Biochemist: The target is a putative helix-turn-helix domain-containing transposase protein from Betaproteobacteria, possibly just one domain: MRTLLRIRLNTTPEQKDRLLALQAAFARVCNTLAPIVRESRCWNRVALHHMTYRQLREQFPEIGSQMVCNAIYSVCRASRLVYQHPKSPFNLTRLGERPLPLLRFADSCPVYFDRHTLSLKAGQVSMYTLDGRMRFQLELRAEDEQAFHVQRLREIVLSRQLDGGFELAFWFAEADDRTAAAPPHGADEIPAYLMVEETA

The starting binder is a nanobody, numbered sequentially rather than by an antibody scheme: EVQLVESGGGLVQPGGSLRLSCAASGFTLSRYAMSWVRQAPGKGLEWVSYIIARLNFINYADSVKGRFTISRDNSKNTLYLQMNSLRAEDTASYYCARFSGSDPDKMVWGQGTLVTVSS

Where does it sit?

Structural biologist: Against the target's helical residues I36, E39, S40, A47, H50 and M51 and its R41–N44 loop, with R80 and Q84 nearby. All the structures, and the effects judged from their interfaces, are computed rather than measured. Each step is compared with the template, the best design so far.

Biochemist: The first step is F57→E/G101→R. In the binder, F57 of CDR2 rests on target M51, while G101 of CDR3 hydrogen-bonds backbone to backbone with target R41, W43 and N44.

Structural biologist: The predicted effect is strongly negative, and no reliable pose emerges. Arginine may crowd the target loop, or glutamate may suit the greasy methionine poorly; the two can't be separated.

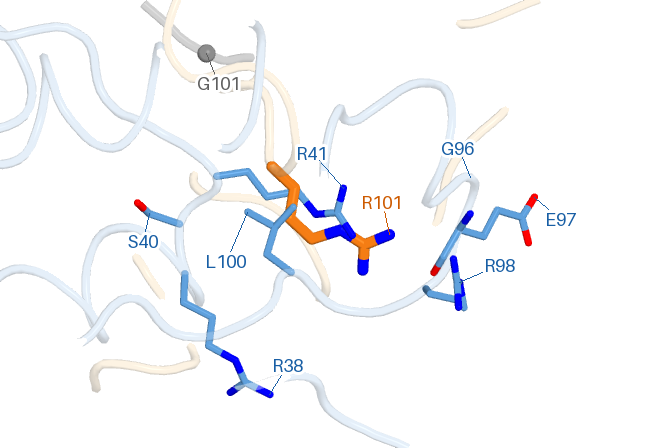
G101→R laid onto the template's pose near target S40, R41 and E97, with the old side chain gray, the new one orange and target residues blue. Only one of the repeated predictions is pictured each time, with dashes for its possible hydrogen bonds; the discussion ignores those that don't recur across predictions.

Biochemist: What about S102→A/K106→E in CDR3? S102 touches target W43 and hydrogen-bonds to R80, Q84 and, through its backbone, N44. K106 has no stable partner.

Structural biologist: It comes out ahead in the prediction and becomes the template. A102 keeps the W43 and N44 contacts. E106 now hydrogen-bonds to target Q84, and binder D103 gains a salt bridge with target R80. Swapping positive for negative charge near that arginine plausibly helps, though neither replacement is isolated.

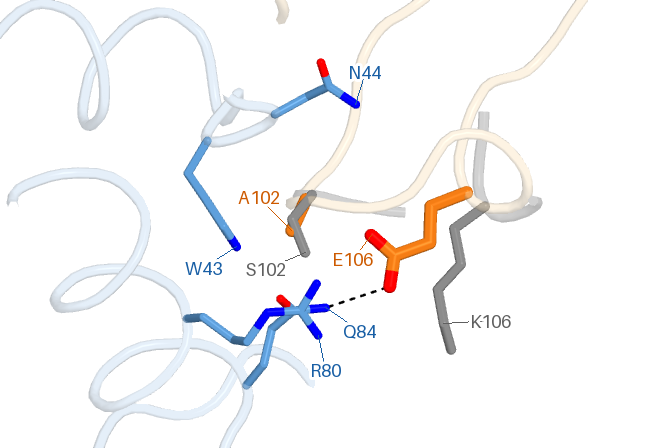
S102→A/K106→E with target W43, N44, R80 and Q84.

Biochemist: And F57→L alone, replacing the ring that lies on target M51?

Structural biologist: That is predicted to be advantageous and is carried forward. Leucine only grazes target M51 and Q55, so added contact doesn't explain the gain. Perhaps a smaller hydrophobic group lets its neighbors settle better.

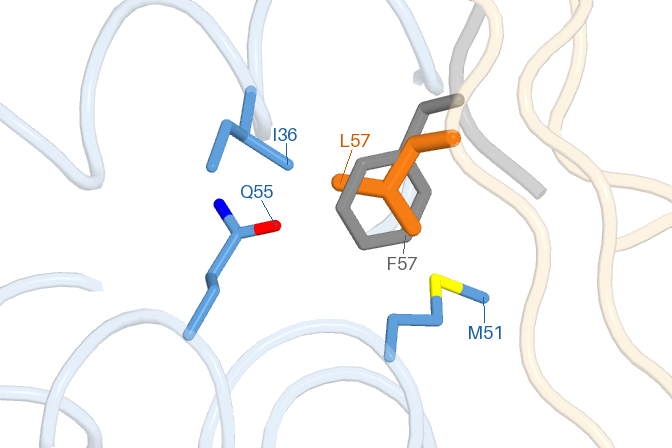
F57→L with target I36, M51 and Q55.

Biochemist: Next is F27→L/A33→R in CDR1. F27 brushes target E97. A33 nestles against target S40 and M51, with a backbone hydrogen bond to S40.

Structural biologist: The pair falls far behind in the prediction, without a dependable pose. I suspect arginine can't fit the space alanine occupies, although losing F27 could also disturb CDR1.

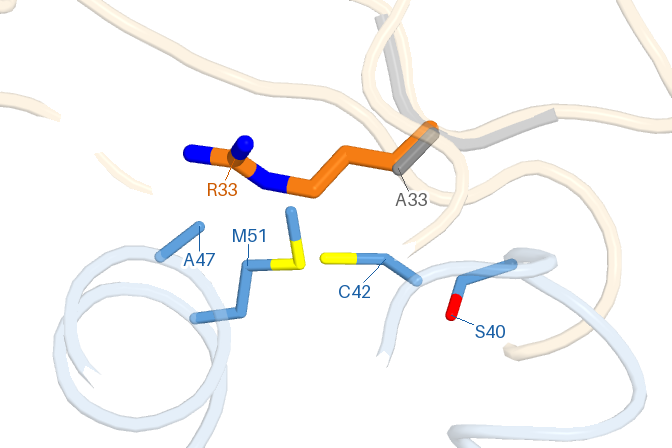
A33→R laid onto the template's pose, with target S40, C42, A47 and M51.

Biochemist: How does G101→F do by itself, at the glycine bonded to the target loop?

Structural biologist: It is predicted to be severely damaging, leaving no convincing placement. Here one replacement is responsible. Having no side chain, glycine can approach closely and adopt unusual backbone angles, and the pairing with target R41, W43 and N44 probably needs one or both.

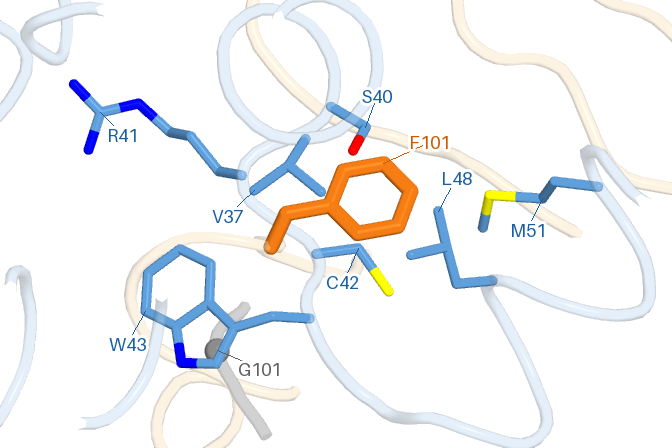
G101→F laid onto the template's pose, with target R41, C42, W43 and their neighbors.

Biochemist: Take A33→H/L57→M. A33 sits against target S40 and M51, and L57 lightly meets M51 and Q55.

Structural biologist: The predicted effect is strongly negative. The binder shifts: H33 hydrogen-bonds to the backbone of target R41, and M57 lies on M51. Binder Y32 loses target R41, while binder I52 and R54 lose E39, with that arginine ending up near the like-charged target R41. Histidine's bulk may force the move, though methionine could contribute.

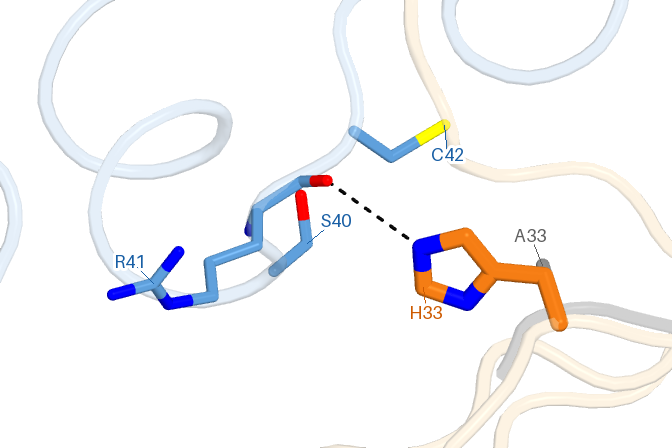
A33→H with target S40, R41 and C42, the old binder laid onto the new pose.

Biochemist: Then Y32→R/L55→K/G101→S? Y32 in CDR1 leans on target R41, L55 in CDR2 covers target I36 and E39, and G101 pairs with the loop.

Structural biologist: It is predicted to be highly damaging, and the pose is uncertain. Arginine could repel target R41, lysine could spoil the hydrophobic contact with I36, and even serine might be too much at 101.

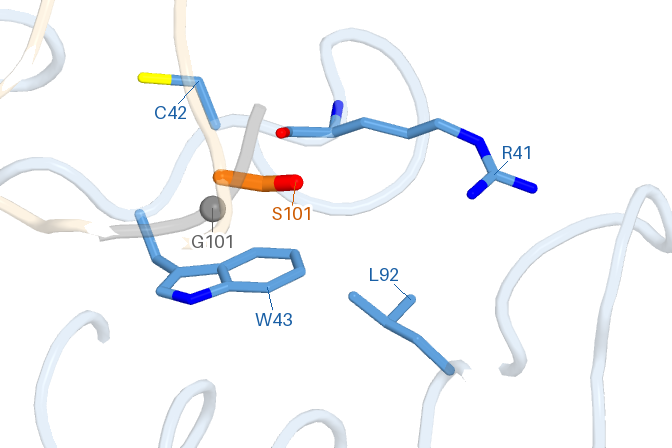
G101→S with target R41, C42, W43 and L92.

Biochemist: Consider Y50→R/G101→F. Besides the loop-binding glycine, this replaces a CDR2 tyrosine lying against target H50 and M51.

Structural biologist: It comes out far behind in the prediction, with no trustworthy pose. G101→F does that alone, so we learn little about binder position 50.

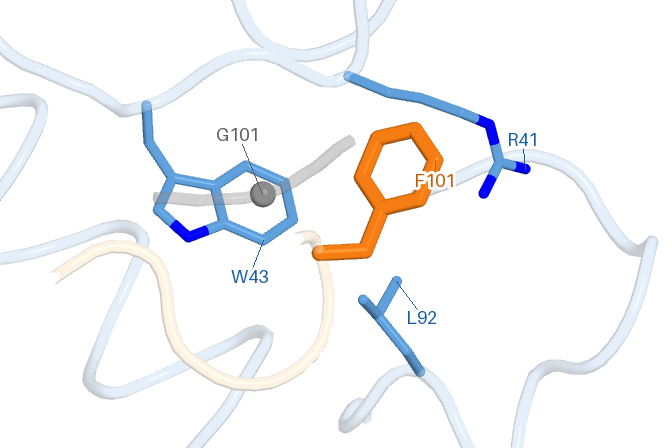
G101→F with target R41, W43 and L92.

Biochemist: What of R31→S? This CDR1 arginine hydrogen-bonds to the backbone of target E97.

Structural biologist: The replacement is predicted to be tolerated, with essentially no change, so the template stays. Serine skims target E39, S40 and R41, and binder R54 loses its salt bridge with E39. Apparently neither that bridge nor the E97 bond is essential.

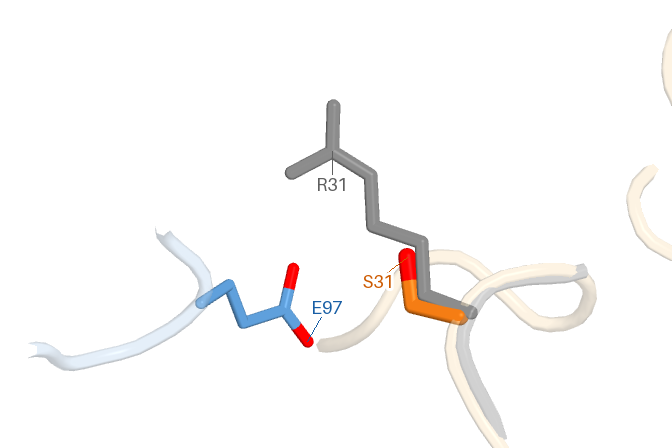
R31→S with target E97.

Biochemist: Now R31→K/A33→W, changing both the arginine that reaches target E97 and the alanine against S40 and M51.

Structural biologist: The predicted effect is heavily negative, and no credible pose results. Lysine preserves the charge, whereas tryptophan puts the largest side chain where a methyl group sits, making it the likelier cause.

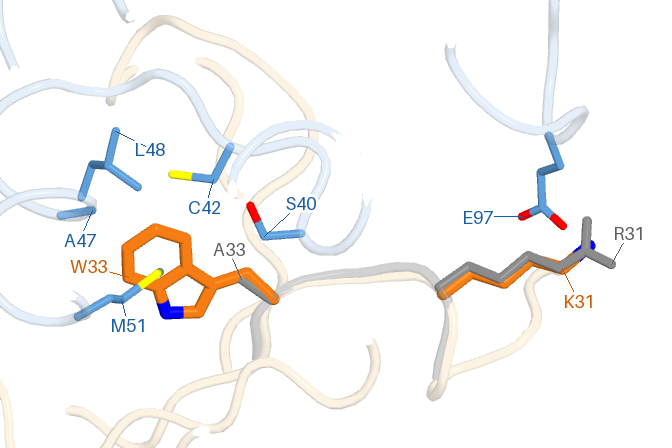
R31→K/A33→W laid onto the template's pose, with target S40, C42, A47, M51 and E97.

Biochemist: And R31→K alone, at that same E97 backbone contact?

Structural biologist: It comes out level in the prediction and isn't kept. Lysine lies against target E97 and forms a salt bridge with it, while binder R54 again loses its bridge to E39. Position 31 seems permissive, which points to tryptophan as the problem in the previous step.

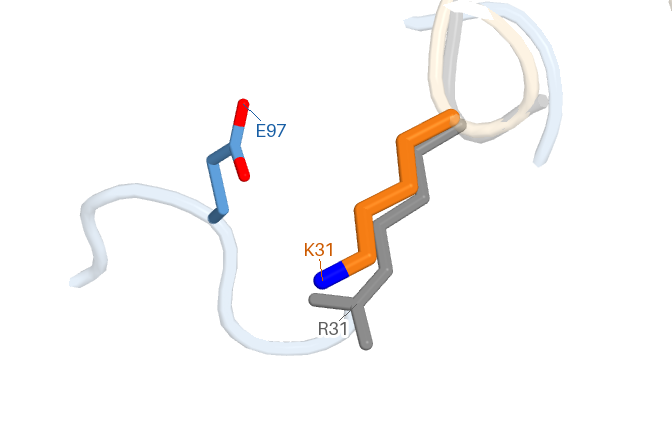
R31→K with target E97.

Biochemist: How about Y32→T/A33→G/G101→E? Those residues meet target R41, the S40–M51 surface and the loop backbone, respectively.

Structural biologist: Together they are predicted to be very damaging, with no reliable docking. Glutamate might seem a match for target R41, but probably disrupts the close backbone pairing. Shrinking residues 32 and 33 could also remove useful packing.

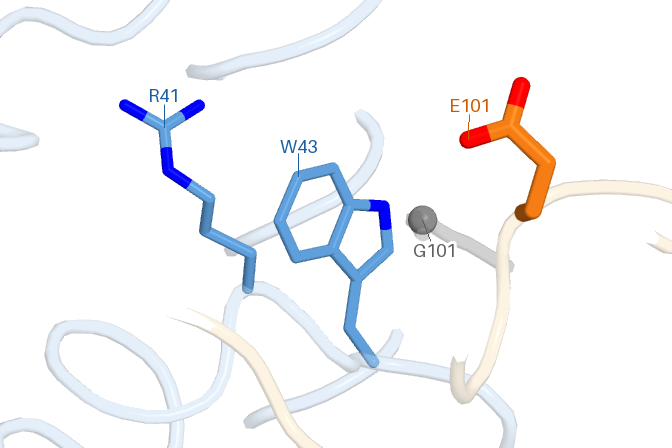
G101→E laid onto the template's pose, with target R41 and W43.

Biochemist: Next, I52→L/L57→I in CDR2. I52 presses on target E39, S40 and M51; L57 just reaches M51 and Q55.

Structural biologist: This lands far behind in the prediction, without a settled pose. The contacts offer no clear explanation. Leucine and isoleucine differ only in branching, so shape may matter at one or both positions.

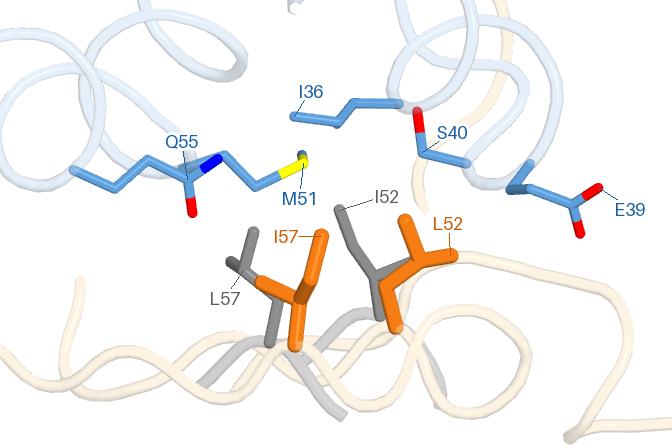
I52→L/L57→I with target I36, E39, S40, M51 and Q55.

Biochemist: What about R31→N/G101→Y/A102→Y? R31 bonds to target E97, G101 to the loop, and A102 touches W43 and bonds to N44.

Structural biologist: The predicted effect is sharply negative, and the placement is unreliable. Since position 31 accepts other residues, the tyrosines probably crowd the target loop, much as phenylalanine seems to at 101.

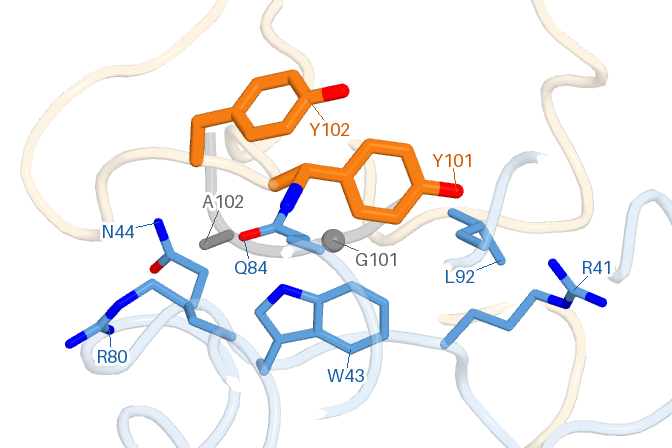
G101→Y/A102→Y with target R41, W43, N44, R80, Q84 and L92.

Biochemist: And F99→L/D105→E/M107→F in CDR3? F99 sits on target C42, A47 and M51, while D105 and M107 make no lasting target contact.

Structural biologist: This comes out far ahead in the prediction and becomes the template. L99 lightly touches target R41, C42 and A47, F107 settles against N44, and E105 still has no steady partner. Binder A102 loses its W43 contact. Moving aromatic bulk from 99 to 107 may seat CDR3 better, but no single replacement can take the credit.

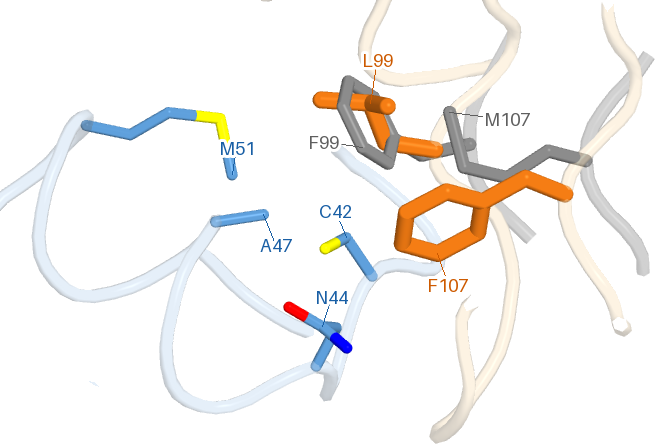
F99→L/M107→F with target C42, N44, A47 and M51.

Biochemist: Which design is best overall?

Structural biologist: That one, carrying F57→L/F99→L/S102→A/D105→E/K106→E/M107→F. It is far ahead of the start in the prediction, with a confidently modelled interface. Its sequence is: EVQLVESGGGLVQPGGSLRLSCAASGFTLSRYAMSWVRQAPGKGLEWVSYIIARLNLINYADSVKGRFTISRDNSKNTLYLQMNSLRAEDTASYYCARLSGADPEEFVWGQGTLVTVSS

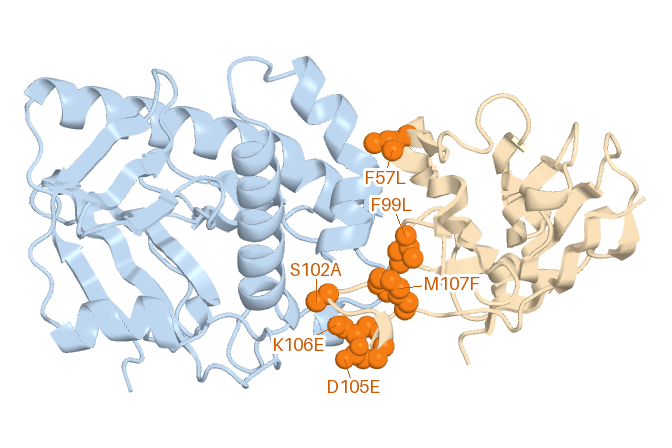
The final complex, with the target pale blue, the binder pale orange and side chains differing from the start as orange spheres.

Biochemist: So what does this target want from a binder?

Structural biologist: The predictions favor a close backbone fit: glycine at binder 101 against target R41, W43 and N44, and alanine at 33 against S40. Around target M51 they favor hydrophobic packing from binder Y50, I52 and L57, with L55 covering target I36, W47 on H50 and Y32 on R41. In CDR3 they favor a small residue at 102, acidic D103 and E106 facing target R80 and Q84, and leucine at 99 with phenylalanine at 107, though these gains come in groups. Binder position 31 has latitude.

They disfavor bulk at 101 most directly, and probably at 33. Every variant altering either position falls far behind, although most carry other replacements too. Positive charge facing target R41 also looks risky, and even conservative swaps in CDR2 deserve caution.